Side-chain recognition between a minibinder and a YdaT domain protein

The starting design was an 88-residue minibinder that laid two helices along a helical stretch of its target, a bacterial toxin YdaT domain-containing protein. All structures and binding outcomes described here were predicted by computation, and none was measured in an experiment.

Target sequence: MRNTSQKTLIGLLREAVNEWRRNERWSRETVVDEIVRVHHARGYDRLTGIDFNPPSHDAFARMKANADKLFRWLDDDSKDSNLLPANFIPSVLAALPLDLRCRFLIDLLDPVGLTVSVLECHPGPAGMLSAHLSLLKEAGEANVAMGEVVGEMNRDRLLAARKEIDESVLAHQAARQAIDAALSTVKG

Starting design: SPESRQVGRLIAQAAKVLSTLQKYLKRAKKAEKQAVKNQRDAGDPKMLKAVKKFFKALKAQARSDIRLVAGILTALIQLKARIDAADQ

Backbone model:
């Protein structure tokens, strides 16, 4: 029996990429082209030696070939030995929207007793405002979910509230990290 | 300009957060209706009063957060307009 319950790294990553495709209403070719673009923009092609067809190639043939290659790499349901190279994982992660990146990493690391926080990479006023906006969103969702449990306690509401509380904790940890980074830049 | 694009991203984020908070307020109102019905059916006037007070506070917090983010969004839109005018 094939199980898509995200037990493998490759299976979890495939599900994140496919959810991204559904959210954007993108073809396989489009999502892979974006991943390849990020791979090259970050210089990961030079760093890892993992390469894709160059931009001067026929655009449709290039996109199709790259999509076939990456989705073959993401298919760990077969006995195919051509699985995703470990050094390509950072390129997929860098391209994924942040919420899907976090969900993948949480699901991967939770069985070993770890979780993740988002590193704050812009400590200036714009970065602080962005962190505050995220905190308001996630704290608001946690508050409403808890209110729903107070209104009527049942299993579905308890599970939903736990999920929203977990997400709020992550947002608070991210905000704390942004503050810690900013503190390292001030005197006094 | 880099500044205009950064503010534009914050506008998009603030607008999305505002929409999400408005949905949270609707969910709080729905949860209140169910909780009031449950306590009215149970015939517990002290608990009914406590439930109404609790949800009034929950909605008040949601409304306060909505006002805050709406103010932030307005300020960002004005800031972007000033940046774009200076970039001309």
């Amino acid at each position: 029996m094939r199980n898509t319950s995200q037990k493998t790294l490759i299976g979890l990553l495939r599900e994140a990429v496919n959810e991204w495709r559904r959210n954007e209403r993108w073809s396989r070719e489009t999502v892979v082209d974006e991943i390849v673009r990020v791979h090259h923009a970050r210089g990961y092609d030079r760093l890892t030696g993992i390469d894709f067809n160059p931009p001067s190639h026929d655009a449709f043939a290039r996109m199709k070939a790259n999509a076939d290659k990456l989705f073959r790499w993401l298919d760990d349901d077969s006995k195919d030995s051509n699985l995703l190279p470990a050094n390509f994982i950072p390129s997929v992660l860098a391209a994924l929207p942040l919420d899907l990146r976090c969900r993948f990493l949480i699901d991967l690391l939770d069985p070993v007793g770890l979780t993740v926080s988002v590193l704050e990479c812009h400590p200036g006023p714009a970065g602080m405002l962005s962190a505050h906006l995220s905190l308001l969103k996630e704290a608001g969702e946690a508050n409403v979910a808890m209110g729903e449990v107070v209104g009527e306690m049942n299993r579905d509401r308890l599970l939903a509230a736990r999920k929203e509380i977990d997400e709020s904790v992550l947002a608070h940890q991210a905000a704390r990290q942004a503050i810690d980074a900013a503190l390292s830049t001030v005197k006094g | 300009s880099p500044e205009s694009r950064q503010v534009g991203r914050l506008i998009a984020q603030a607008a999305k957060v505002l929409s999400t908070l408005q949905k949270y307020l609707k969910r709080a109102k729905k949860a209140e209706k169910q909780a009031v019905k449950n306590q009215r059916d149970a015939g517990d006037p002290k608990m009914l009063k406590a439930v109404k007070k609790f949800f009034k506070a929950l909605k008040a917090q949601a409304r306060s957060d909505i006002r805050l983010v709406a103010g932030i969004l307005t300020a960002l839109i004005q800031l972007k307009a000033r940046i774009d005018a200076a970039d001309q």

The binder's first helix followed the target from Ala126 to Gly151. Along it, binder Gln13 hydrogen-bonded to target Ser130 and Ser134, Tyr24 hydrogen-bonded to target Glu141, and Arg27 formed a salt bridge with target Glu148. The second helix supplied nonpolar contacts, with aliphatic side chains against target Leu129, Leu133 and Leu136 and phenylalanines over target Gly147.

Candidate 1. In Q34R+A35Q, the edits fell on binder Gln34, which grazed target Glu152, and Ala35, which rested on target Gly151. The candidate was inferior to the starting design by the score and was set aside. It had no reliably modelled placement on the target, so contacts could not explain the loss.

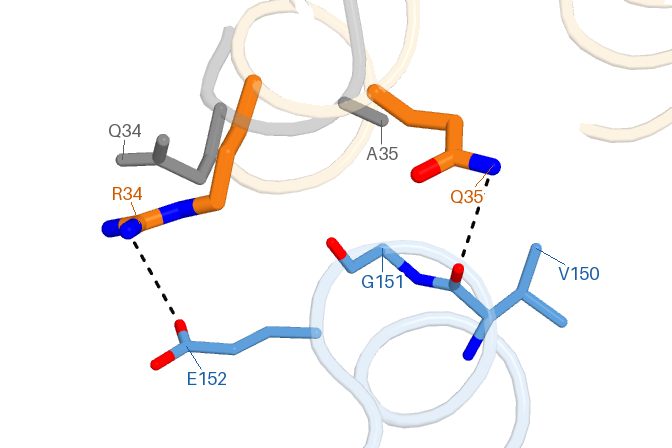
The Q34R+A35Q edits near target Val150, Gly151 and Glu152, with old side chains in gray, new ones in orange and target residues in blue. Each close-up shows one of several predicted models, with close polar atoms joined by dashes; a bond that most other predictions lack is treated as absent in the text.

Candidate 2. V69F put an aromatic ring in place of a second-helix valine that lay against target Leu133. Predicted affinity decreased, and the valine stayed. The binder's position became uncertain, possibly because phenylalanine needed more room than the helices allowed.

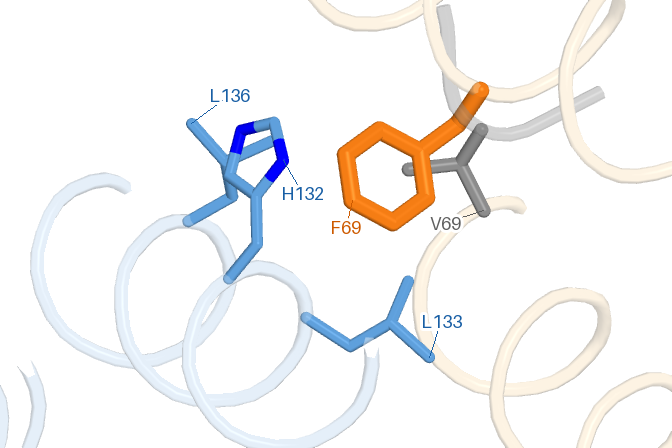
The V69F edit beside target His132, Leu133 and Leu136.

Candidate 3. A35G+F54Y removed the methyl group that met target Gly151 and added a hydroxyl to the ring covering target Gly147 and Val150. The pair was superior by the score and became the running best. Binder Tyr54 kept the same partners, while Gly35 only brushed target Gly151. These contacts offered no clear reason for the gain, and neither edit was tested alone.

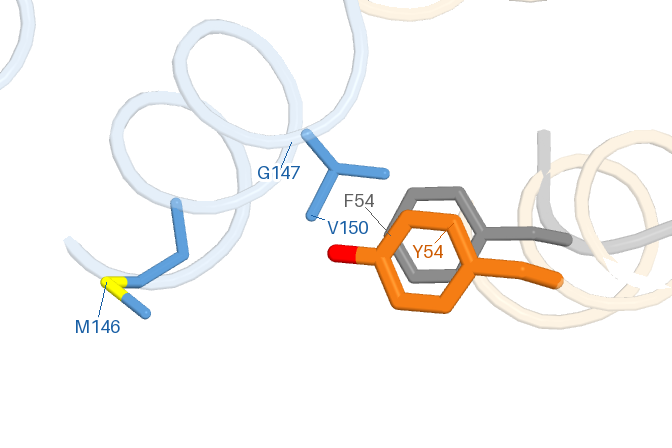
The F54Y edit with target Met146, Gly147 and Val150.

Candidate 4. R27L+N38I made two polar positions hydrophobic. Binder Arg27 had lain across target Val144 and paired with Glu148, and binder Asn38 had hydrogen-bonded to the backbone of target Gly151. Predicted affinity decreased sharply, and both edits were dropped. No dependable complex emerged. Neither new side chain could make the original polar bonds, a plausible cause of the decline.

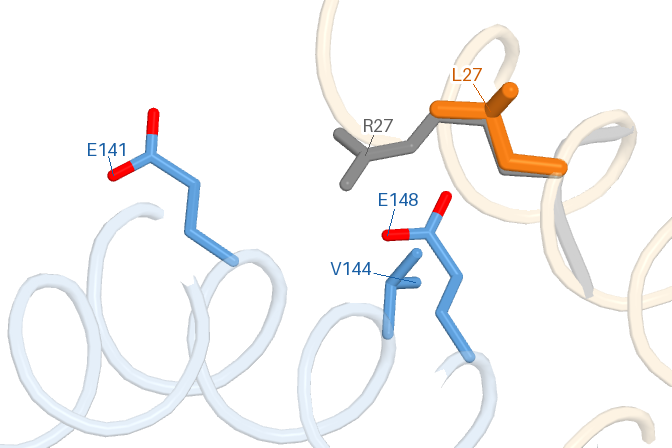
The R27L edit facing target Glu141, Val144 and Glu148.

Candidate 5. L58K placed a positive charge where a binder leucine leaned on target Asn143. By the score it was inferior to the running best. The lysine scarcely reached Asn143, which suggested that it gave up packing without gaining a partner for its charge.

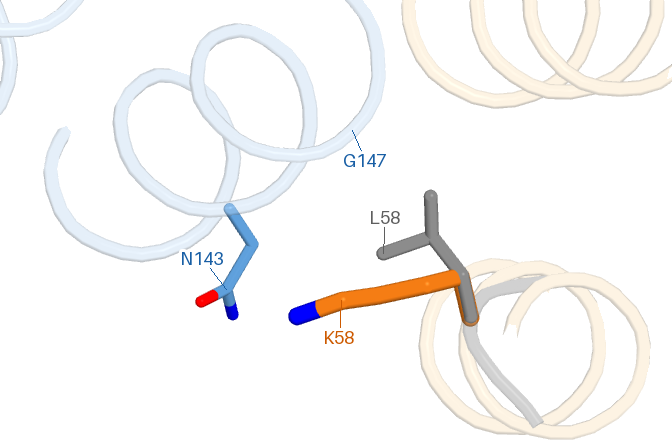
The L58K edit near target Asn143 and Gly147.

Candidate 6. V17Y+D65V altered both helices, at Val17, which nestled against target Leu133 and Lys137, and at Asp65, in marginal contact with target Leu136. The result was far inferior by the score and was not kept. The binder could not be placed with confidence. Tyrosine may have crowded the valine's site, although loss of the aspartate could also have mattered.

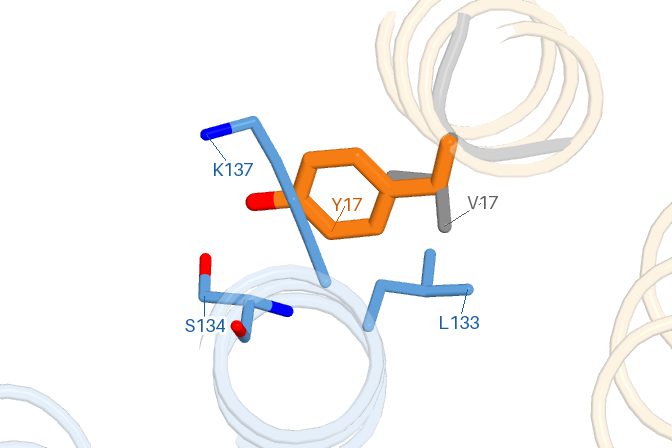
The V17Y edit, superimposed on the earlier design's pose, with target Leu133, Ser134 and Lys137.

Candidate 7. K16D reversed the charge of a first-helix lysine that had no lasting contact with the target. Predicted affinity increased, and the edit joined A35G+F54Y in the running best. Binder Asp16 formed a salt bridge with target Lys137. The likely benefit was that an attraction replaced a possible repulsion between neighboring lysines.

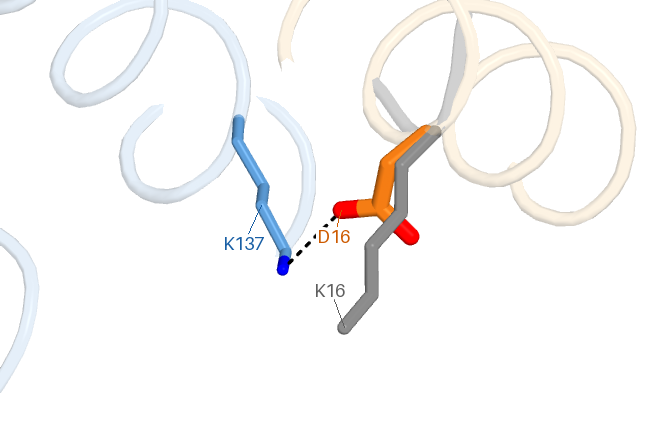
The K16D edit beside target Lys137.

Candidate 8. Q13R+R27H exchanged binder Gln13, which hydrogen-bonded to target Ser130 and Ser134, and binder Arg27, which by now bridged target Glu141 as well as Glu148. A large decrease in predicted affinity left the running best unchanged. The modelled arrangement was unreliable. Arginine may have fitted the serine site poorly, and histidine, short and mostly neutral, was probably a weak partner for the glutamates.

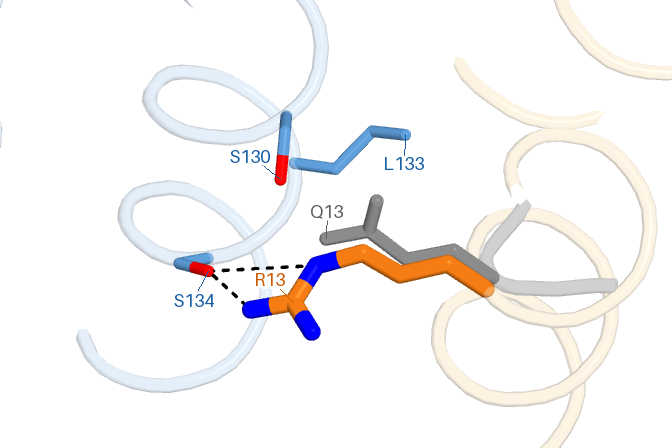
The Q13R edit with target Ser130, Leu133 and Ser134.

Candidate 9. Q13L+L68Y replaced the same glutamine, together with a second-helix leucine that sat against target Leu136. This pair proved inferior by the score. Binder Leu13 still touched target Ser130 and Leu133 but made no hydrogen bonds, and binder Ala14 lost contact with Leu133. Binder Tyr68 stayed on target Leu136 and gained packing and a hydrogen bond at His132, which apparently did not offset the losses.

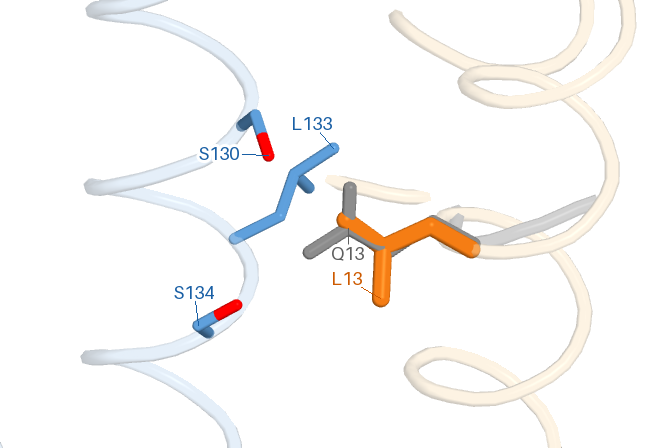
The Q13L edit with target Ser130, Leu133 and Ser134.

Candidate 10. G35S+L76I added a small side chain at the glycine that skimmed target Gly151 and shifted the branch point of the leucine resting on target Leu129. Predicted affinity decreased, so neither edit was retained. Binder Ser35 made fuller contact with Gly151, but Ile76 hardly met Leu129. Binder Gln34 also lost a hydrogen bond to target Arg157, and binder Phe55 left target Gly151. Serine may have held this end of the interface apart, though its effect was not isolated.

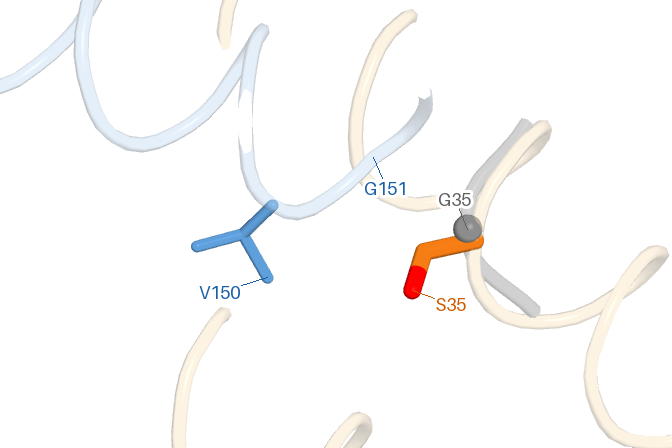
The G35S edit next to target Val150 and Gly151.

Candidate 11. A14W+R27I enlarged the alanine facing target Leu133 and replaced the arginine spanning target Glu141, Val144 and Glu148. By the score, the candidate was far inferior to the running best. It yielded no trustworthy pose, leaving crowding by tryptophan and loss of the salt bridges as possible explanations.

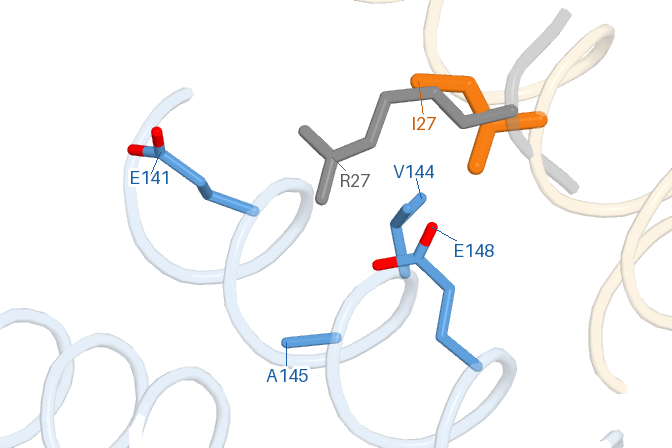
The R27I edit among target Glu141, Val144, Ala145 and Glu148.

Candidate 12. T20W+A62F introduced aromatic rings at binder Thr20, which touched target Lys137, and binder Ala62, which had no consistent partner. Predicted affinity increased greatly, and both edits entered the running best. Trp20 lay against Lys137, while Phe62 reached target Gly140 and Val144. Binder Tyr24 gained packing on Lys137, although binder Leu58 and Leu68 lost theirs on target Asn143 and Leu136, respectively. The rings probably covered surface that had been left open, but their separate contributions were unknown.

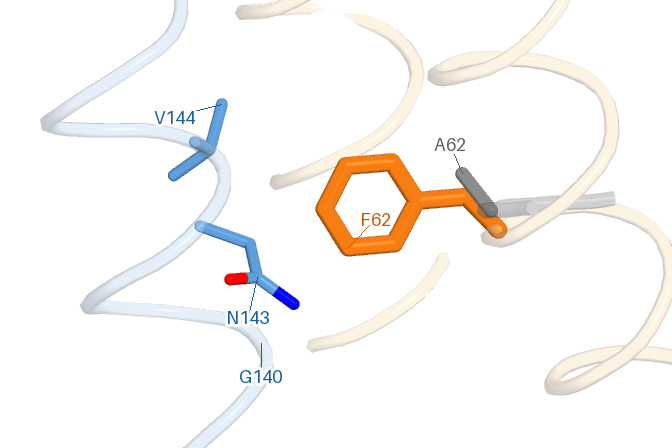
The A62F edit opposite target Gly140, Asn143 and Val144.

Candidate 13. R27Y+L68S changed the arginine paired with target Glu141 and Glu148 and a leucine that now only grazed target Leu136. It was far inferior by the score and was discarded. Binder Tyr27 preserved the arginine's contact with target Val144 but not its salt bridges, and Ser68 had no regular target contact. Every candidate lacking Arg27 had fared much worse, which pointed to the importance of its charge, although each carried a second edit.

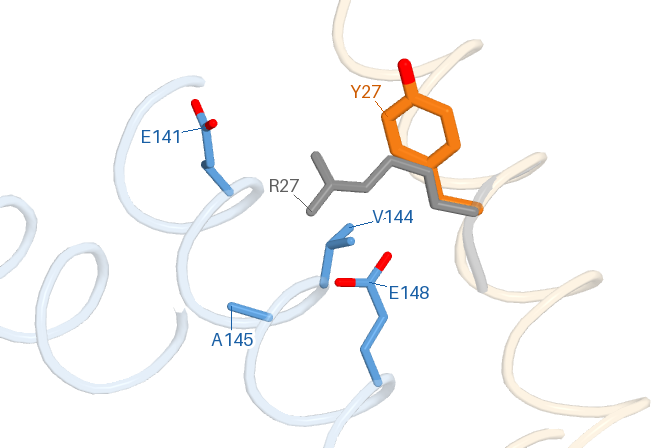
The R27Y edit among target Glu141, Val144, Ala145 and Glu148.

Candidate 14. A31W set the largest side chain where a binder alanine abutted target Glu148. Predicted affinity decreased steeply, and the alanine was kept. No convincing binding geometry was found, perhaps because the indole ring could not fit where the helices approached closely.

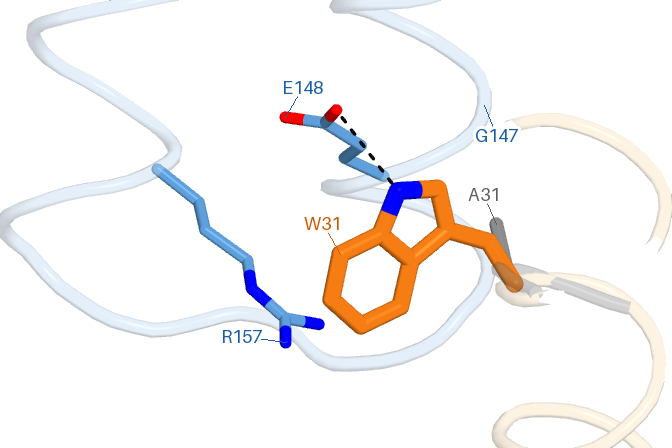
The A31W edit near target Gly147, Glu148 and Arg157.

Candidate 15. A31M substituted a flexible, unbranched side chain for the same alanine beside target Glu148. This was also far inferior to the running best by the score. Binder Met31 spread over target Val144, Gly147 and Glu148, while binder Tyr24 lost its packing on target Lys137. Together with the tryptophan result, this suggested that bulk here disturbed the wider fit even when it added local contacts.

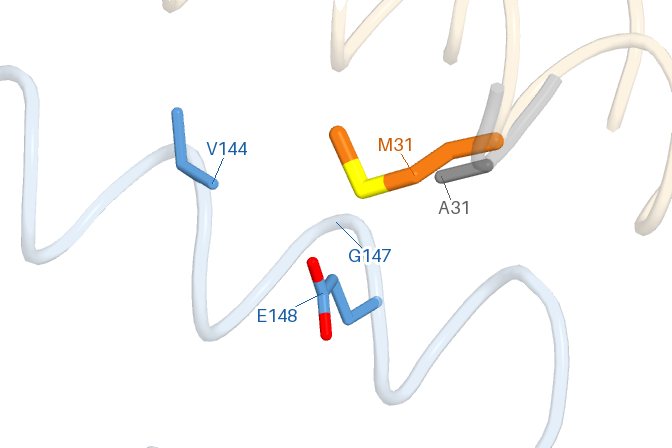
The A31M edit with target Val144, Gly147 and Glu148.

Candidate 16. L10A+Q61D shortened the leucine lying on target Ala126 and Ser130 and put an acid in place of a glutamine with no persistent target contact. Predicted affinity decreased, and the running best stood. Neither new residue engaged the target steadily. Lost leucine packing was the simplest explanation, though the added charge could have contributed.

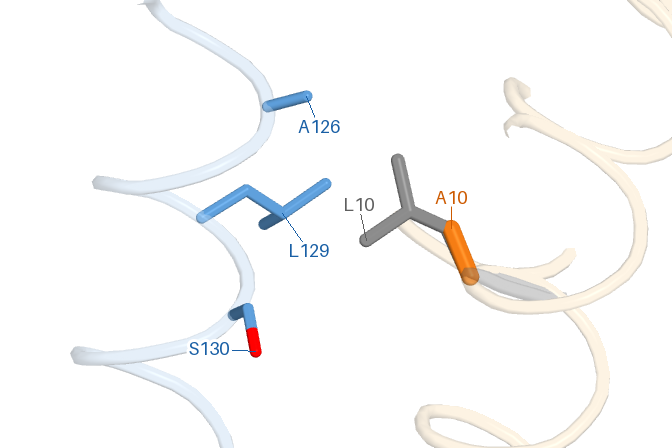
The L10A edit near target Ala126, Leu129 and Ser130.

The best design overall was candidate 12, which carried K16D+T20W+A35G+F54Y+A62F. It was far superior to the starting design by the score, and its interface was predicted with confidence.

Final design: SPESRQVGRLIAQAADVLSWLQKYLKRAKKAEKQGVKNQRDAGDPKMLKAVKKYFKALKAQFRSDIRLVAGILTALIQLKARIDAADQ

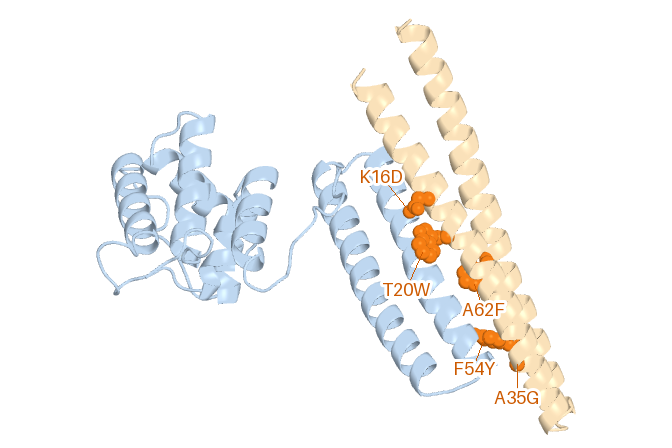
The whole final complex, with the target in pale blue, the binder in pale orange and the side chains that differ from the start as orange spheres.

For this target, the predictions favored a first helix that matched the polar groups along its path: glutamine at binder position 13 for target Ser130 and Ser134, aspartate at 16 for target Lys137, and arginine at 27 for target Glu141 and Glu148. Binder Tyr24, Gln34 and Asn38 added hydrogen bonds in the best design.

Nonpolar side chains appeared to do best when sized to the available space. Binder Leu10, Ala14, Val17, Val69, Ile72 and Leu76 covered the region around target Leu129 and Leu133. Aromatic rings at binder positions 24, 54, 55 and 62 lay over target Gly140, Gly147 and nearby valines, where the glycines presumably left room, and Trp20 lay on target Lys137. Small residues were favored at binder positions 31 and 35.

Single edits gave the clearest evidence of what to avoid: bulk at position 31, phenylalanine at 69 and lysine at 58. Less directly, the predictions for paired edits argued against replacing Gln13 or Arg27, shortening Leu10, or placing large rings at positions 14 and 17.